A nanobody interface on a peptidase A2 domain

The nanobody covered a patch of neighbouring strands, flanked by a helix and a loop, on a peptidase A2 domain-containing protein from the TACK group. No binding was measured, and all structures and outcomes here came from computational prediction.

Target: MERRAVMKPEQAVADVELGYGSRVVKVKALVDTGASRSVMSRRLADQLKALTPLKKPYELRTADKGGGLRIIGFCNVDVTFQGVEVPGGARFEVAENLRDDIDLIIGRPEIDAWDIVFTPEGPKPRRVPIEFEII

Starting nanobody: QVQLVESGGGLVQPGGSLRLSCAASGSISSFFSIGWYRQAPGEQRESVASMQTEDRISYADSVKGRFTISRDNAKNTVALQMNSLKPEDTAVYYCHARVYEGSIFEDYWGQGTQVTVSS

Predicted structure:
Amino acid sequence: MERRAVMKPEQAVADVELGYGSRVVKVKALVDTGASRSVMSRRLADQLKALTPLKKPYELRTADKGGGLRIIGFCNVDVTFQGVEVPGGARFEVAENLRDDIDLIIGRPEIDAWDIVFTPEGPKPRRVPIEFEII
Amino acid sequence: QVQLVESGGGLVQPGGSLRLSCAASGSISSFFSIGWYRQAPGEQRESVASMQTEDRISYADSVKGRFTISRDNAKNTVALQMNSLKPEDTAVYYCHARVYEGSIFEDYWGQGTQVTVSS
């Protein structure tokens, strides 16, 4: 049985549109294969007015940081990732202490579920819809 | 390598207006964020306005309601409309971009443009 080498995490920036009710917000997301969970900032959850608070917040540990993220709730939102609608949307955990310059991290669960691949042009869903015009 | 070039600075009386412009060599729609910082002599450089997307704009409290950041993707420029200028707005204004490249965030700065608000 061959031992796999430890792979370096990949990170890239993506354009994401989030929707809740009639509210739509466009953000830049960090797509990070080293993140075990996808998380949203409190500020973004408040702008969407989509926060469902937890009665008891908990700490979500980060893989490469000395601290953790304090999870205070979650959001169920419509998602358009790099211009492609995600069927059924997504559920994001909301962190109180996400870095000020990051509002959204897309981690392994969504990378796997959305079949995201990292290309020189950025992260993309592998199953790109066929929309070429036949001339 | 992103290059940023500011223009539109100058001398203006209190209550006046100026419009700063920043031209970028890379496509600003691909940047993580673009915006404006300012620095008065002897002070630290402070964020004035920052735009990640049209829906993610932040302003320093001291300029809210008076300054407006906007961008023109076709012209590849970002602008700062500064109204109701006060003497305390006197500073060198820098265009700033944060760009993700080579698996890291890079920060790029313009050379700065002087804004002086004085009678």

Numbering runs sequentially along each chain, without an antibody scheme. The strands included target Gln11 to Val13 and Val24 to Lys28, the helix carried Arg43, Leu44 and Gln47, and the loop Arg99, Asp101, Ile102 and Asp103. All swaps were made in the binder, on the running best.

The first variant had glycine in place of Asp55 (CDR2) and tryptophan in place of Tyr100 (CDR3). Asp55 had touched target Val25 and hydrogen-bonded to Lys26 and Gln47, while Tyr100 had rested on target Gln11, Ala12, Val13 and Leu30. Binding was expected to decrease sharply relative to the starting design. No reliable pose emerged, and neither swap could be singled out.

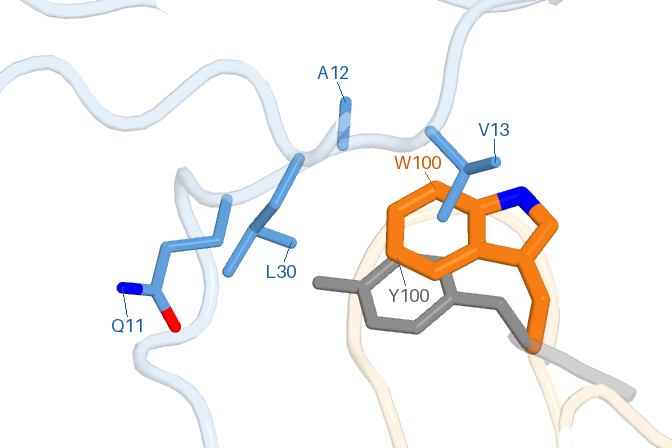
Tryptophan in place of Tyr100, with the old side chain gray, the new one orange, and target Gln11, Ala12, Val13 and Leu30 blue. The close-ups each come from a single predicted structure, whose polar contacts are dashed; the text follows the consensus of the predictions, so the two can differ.

The next carried tyrosine in place of Phe32 (CDR1) and arginine in place of Glu101 (CDR3). Phe32 had lain against target Val13, Lys28, Asp101 and Ile102, whereas Glu101 had no lasting contact. The predicted effect on affinity was strongly beneficial, and both swaps were carried forward. Tyr32 and Arg101 hydrogen-bonded to the backbones of target Asp101 and Pro9, respectively. Binder Tyr100 gained bonds to target Ala12 and Asp32, and binder Ser103 to the same aspartate. The added bonds may have helped, but the pairing obscured each swap's share.

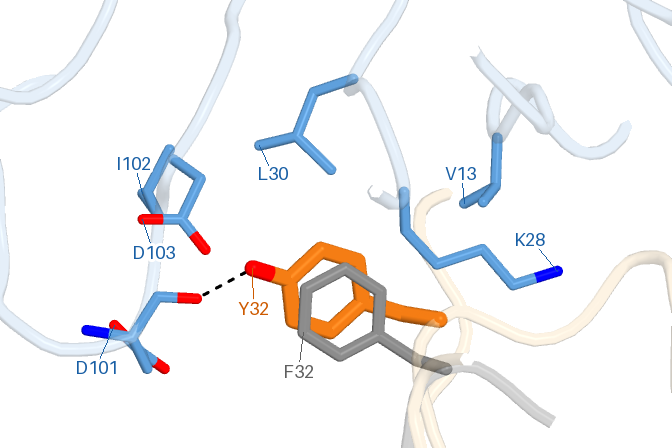
Tyrosine in place of Phe32, near target Val13, Lys28, Leu30, Asp101 and Ile102.

Tyrosine in place of Thr53 altered a CDR2 residue that had bonded to the backbone of target Lys26 and touched Val27 and Lys28. This was predicted to leave the binder far less able to bind. The variant could not be placed with confidence, perhaps because the ring was too large to sit so close to the strand.

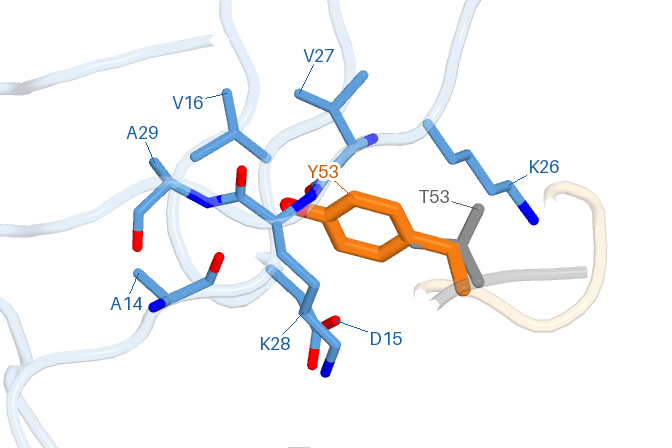
Tyrosine in place of Thr53, overlaid on the earlier pose near target Lys26, Val27 and Lys28.

Glutamine in place of Phe31 changed a CDR1 residue that had only grazed target Gln11, Val13 and Lys28. The complex was expected to form much less readily. No dependable pose was found. Such light contacts did not explain the loss, although the ring may have supported the loop's shape.

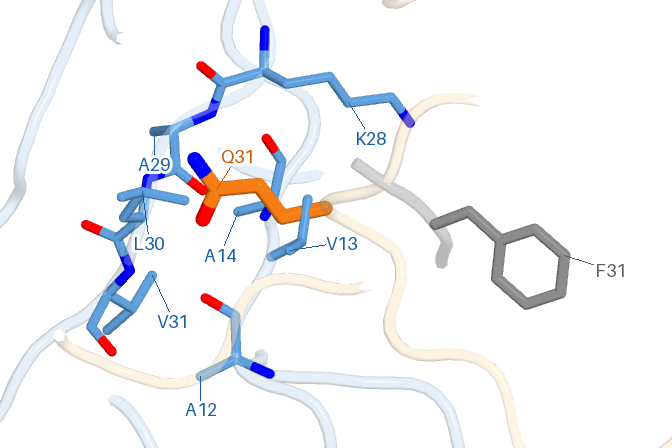
Glutamine in place of Phe31, overlaid on the earlier pose near target Val13, Lys28 and Leu30.

Glycine in place of Phe105 removed a CDR3 ring that had packed against target Leu30, Arg99 and Ile102. Compared with the running best, this was predicted to reduce affinity greatly. The binder's placement became uncertain, plausibly because glycine gave up hydrophobic contact and loosened the loop.

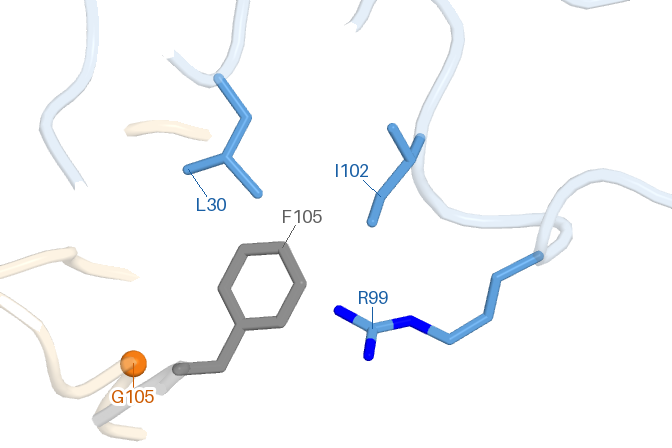
Glycine in place of Phe105, near target Leu30, Arg99 and Ile102.

Methionine in place of Ser30 was combined with serine in place of Tyr100. Ser30 had brushed target Gln11, Val13 and Glu121, while Tyr100 had covered target Ala12 and Leu30 and bonded to Ala12, Asp32 and Lys65. The model indicated much weaker binding than the running best. There was no reliable pose. Losing the ring was a possible cause, but the swaps were not separated.

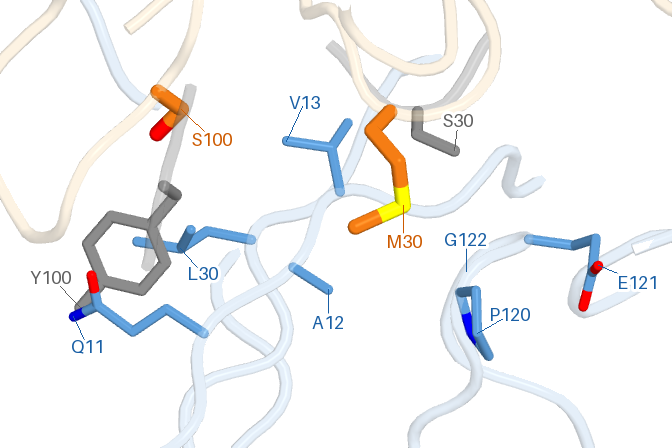
Methionine in place of Ser30 and serine in place of Tyr100, near target Gln11, Val13, Leu30 and Glu121.

Glutamate in place of Arg98 reversed a CDR3 charge that had formed a salt bridge with target Asp101, close to target Arg99. Binding was expected to fall steeply. No pose was well supported, and repulsion from the aspartate probably outweighed any attraction to the target's arginine.

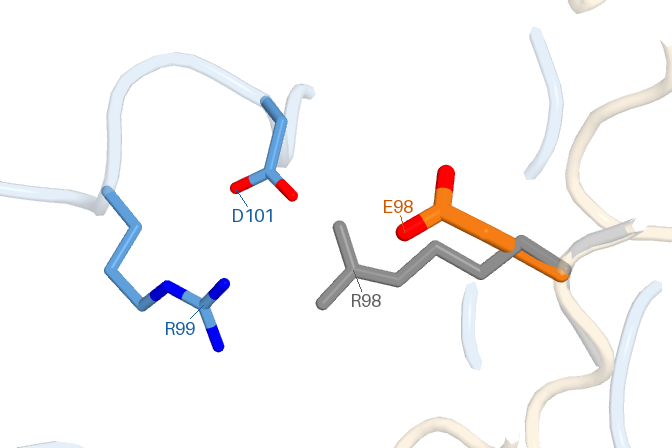
Glutamate in place of Arg98, overlaid on the earlier pose near target Arg99 and Asp101.

Valine in place of Phe105 put a small hydrophobic group where the ring had met target Leu30, Arg99 and Ile102. The computed effect on affinity was strongly detrimental. Val105 made no persistent contact, and binder Tyr100 lost its hold on target Ala12 and Asp32. As with glycine, the residue seemed too short to reach the target.

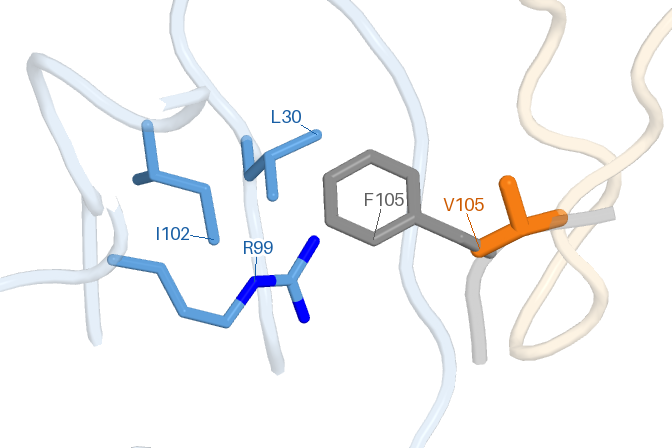
Valine in place of Phe105, near target Leu30, Arg99 and Ile102.

Lysine in place of Tyr100 replaced the ring lying on target Ala12 and Leu30 with a flexible, charged chain. The variant was predicted to be far less able to bind. The binder adopted a different pose, with Lys100 making no stable contact. This largely nonpolar patch probably suited a charge poorly.

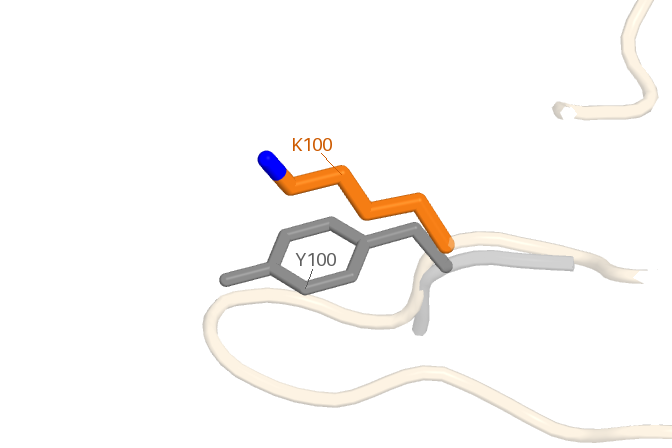
Lysine in place of Tyr100, with the earlier binder overlaid on the variant's pose.

Phenylalanine in place of Arg101 changed the residue that had touched target Pro9 and bonded to its backbone. The complex was expected to form far less readily. Phe101 lay against target Pro9 and Gln11 without that bond, and binder Ser103 lost its bond to target Asp32. Added packing apparently could not substitute for arginine's polar, charged end.

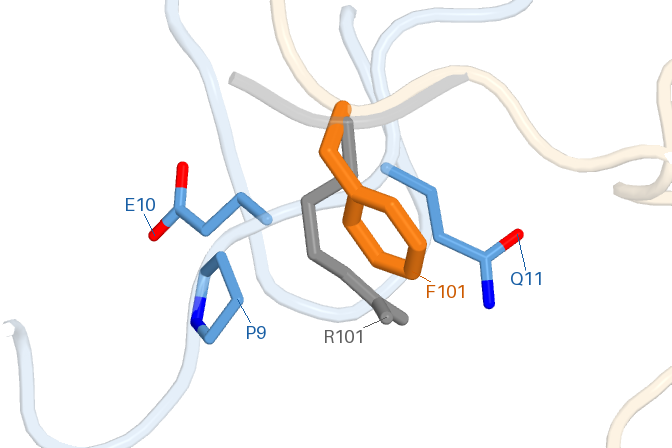
Phenylalanine in place of Arg101, near target Pro9, Glu10 and Gln11.

Methionine in place of Arg56 removed a CDR2 charge. The arginine had touched target Val27, bonded to Gln47 and formed a salt bridge with Asp103, but lay near the like-charged target Arg43. The swap was predicted to enhance affinity and joined the running best. Met56 settled against target Val25, Val27, Arg43, Leu44 and Asp103, and binder Gln52 gained bonds to target Lys28 and Asp103. Better hydrophobic packing and relief of repulsion likely outweighed the lost salt bridge. Binder Tyr100 and Ser103 also lost their bonds to target Asp32, and Arg101 its bond to target Pro9, suggesting that these were dispensable.

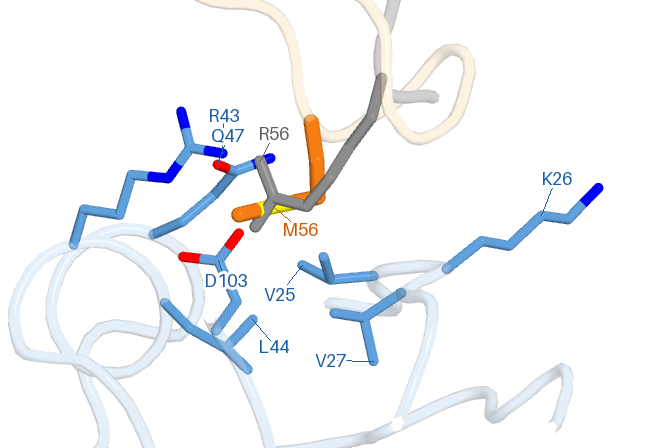
Methionine in place of Arg56, near target Val25, Val27, Arg43, Leu44 and Asp103.

Phenylalanine in place of Tyr100 removed the hydroxyl from a ring that by then rested on target Ala12, Val13 and Leu30. The model indicated stronger binding than the running best, and the swap was retained. Phe100 kept those contacts and added target Gln11. With the hydroxyl no longer bonded to the target, a wholly nonpolar ring probably fitted better.

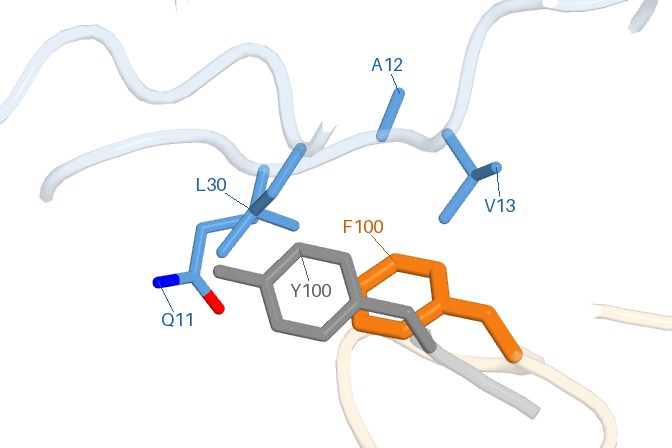
Phenylalanine in place of Tyr100, near target Gln11, Ala12, Val13 and Leu30.

Asparagine in place of Asp55 was paired with serine in place of Arg98. Asp55 had engaged target Val25, Lys26 and Gln47, and Arg98 had been salt-bridged to target Asp101. Binding was expected to decrease markedly. Asn55 kept only its backbone bond to target Gln47, while Ser98 made a hydrogen bond to target Asp101. Either weakened attachment could have been responsible.

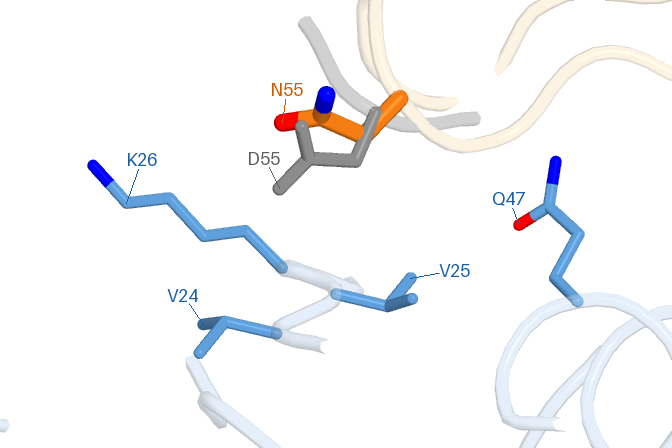
Asparagine in place of Asp55, near target Val25, Lys26 and Gln47.

Valine in place of Thr53 exchanged a hydroxyl for a methyl group where threonine had touched target Lys26 and Val27 and bonded to the Lys26 backbone. The predicted effect on affinity was severely detrimental. Val53 lost the bond and touched only target Lys28. Since the side chains are similar in size, the hydroxyl was probably what mattered.

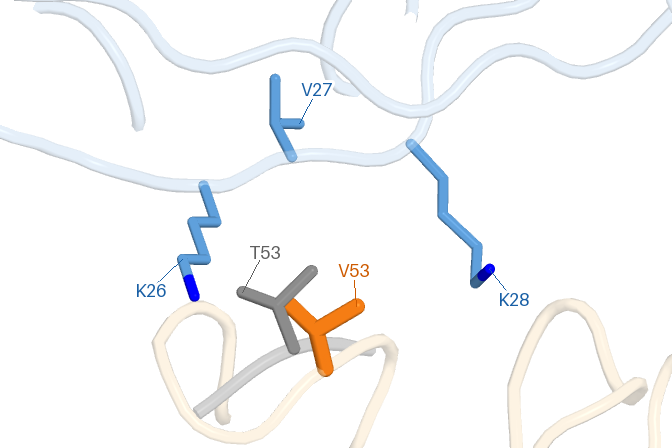
Valine in place of Thr53, near target Lys26, Val27 and Lys28.

Valine in place of Phe100 came with alanine in place of Ser103. Phe100 had spanned target Gln11 to Val13 and Leu30, while Ser103 had skimmed target Gln11. The variant was predicted to be less able to bind. Val100 reached only target Val13, and Ala103 remained peripheral. Reduced packing was the likelier cause, though neither swap was tested alone.

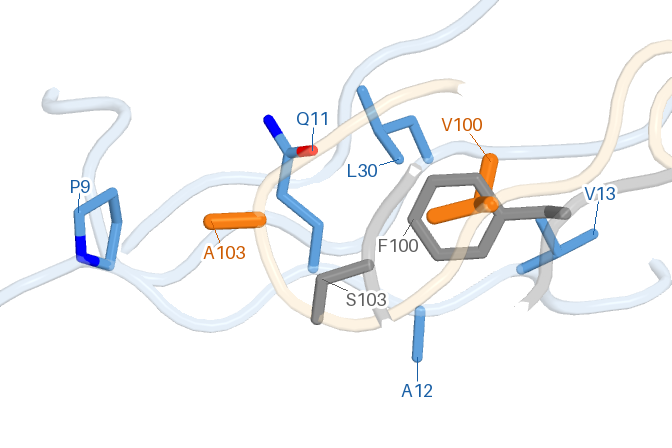
Valine in place of Phe100 and alanine in place of Ser103, near target Pro9, Gln11, Val13 and Leu30.

Phenylalanine in place of Tyr32 restored the original residue where tyrosine had touched target Val13, Lys28 and Asp101 and bonded to the Asp101 backbone. The complex was expected to form about as readily, and the running best was unchanged. Phe32 lost the bond but reached target Ile102. The hydroxyl thus seemed optional, hinting that Arg101 had driven the earlier paired gain, although the background had since changed.

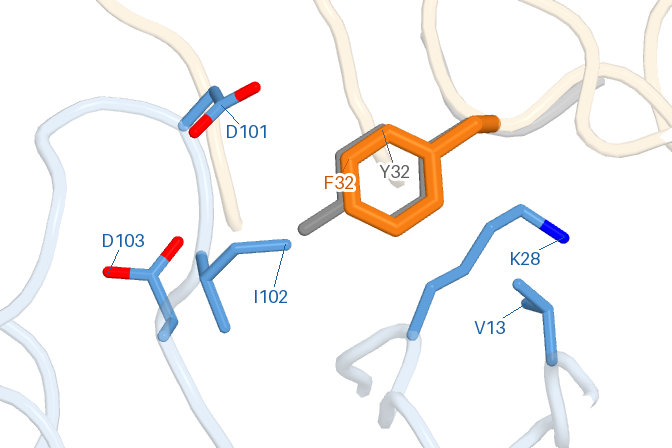
Phenylalanine in place of Tyr32, near target Val13, Lys28, Asp101 and Ile102.

Phenylalanine in place of Tyr32 was also combined with serine in place of Gln52. Tyr32 had the contacts just described, and Gln52 had bonded to target Asp103 and the Lys28 backbone. The pair was predicted to roughly preserve affinity and was not adopted. Phe32 packed as before, while Ser52 only grazed target Lys28, so the glutamine's bonds apparently added little.

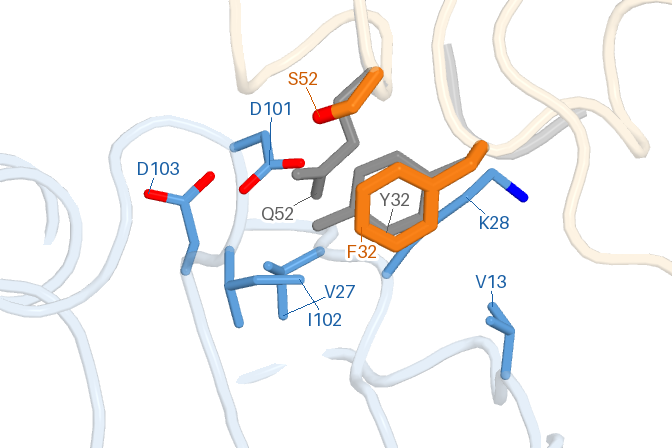
Phenylalanine in place of Tyr32 and serine in place of Gln52, near target Val13, Lys28, Asp101 and Asp103.

The best design overall carried Tyr32, Met56, Phe100 and Arg101. Its interface was modelled with confidence, and it was predicted to bind far better than the starting design.

Final nanobody: QVQLVESGGGLVQPGGSLRLSCAASGSISSFYSIGWYRQAPGEQRESVASMQTEDMISYADSVKGRFTISRDNAKNTVALQMNSLKPEDTAVYYCHARVFRGSIFEDYWGQGTQVTVSS

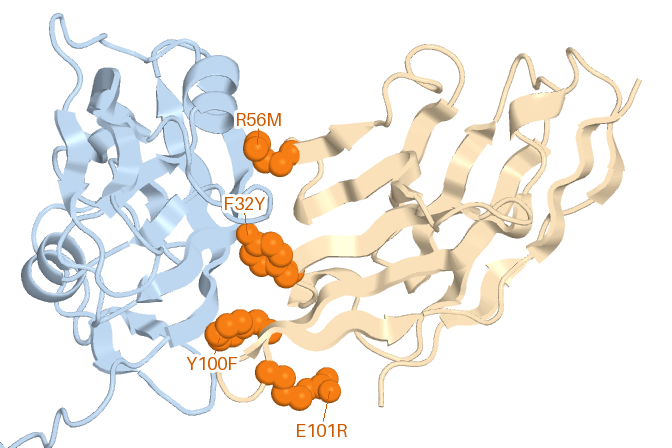
The whole final complex, with the target pale blue, the binder pale orange and the changed side chains as orange spheres.

The predictions favored aromatic rings over the target's nonpolar patches: phenylalanine at binder position 100 against target Ala12, Val13 and Leu30, phenylalanine at 105 against target Ile102, and tyrosine or phenylalanine at 32 against target Val13 and Lys28. At binder position 56 they preferred neutral, hydrophobic methionine to arginine, between target Val25, Val27 and the helix. The favored polar anchors were binder Thr53 at the target Lys26 backbone and binder Arg98 opposite target Asp101. Binder Asp55 also appeared worth keeping, although it was only changed in pairs. Binder Phe31 and Arg101 were favored for reasons their contacts did not fully explain, while position 52 tolerated serine. The predictions argued against shrinking the CDR3 rings, placing lysine at 100, reversing the charge at 98, or putting a bulky or nonpolar side chain at 53.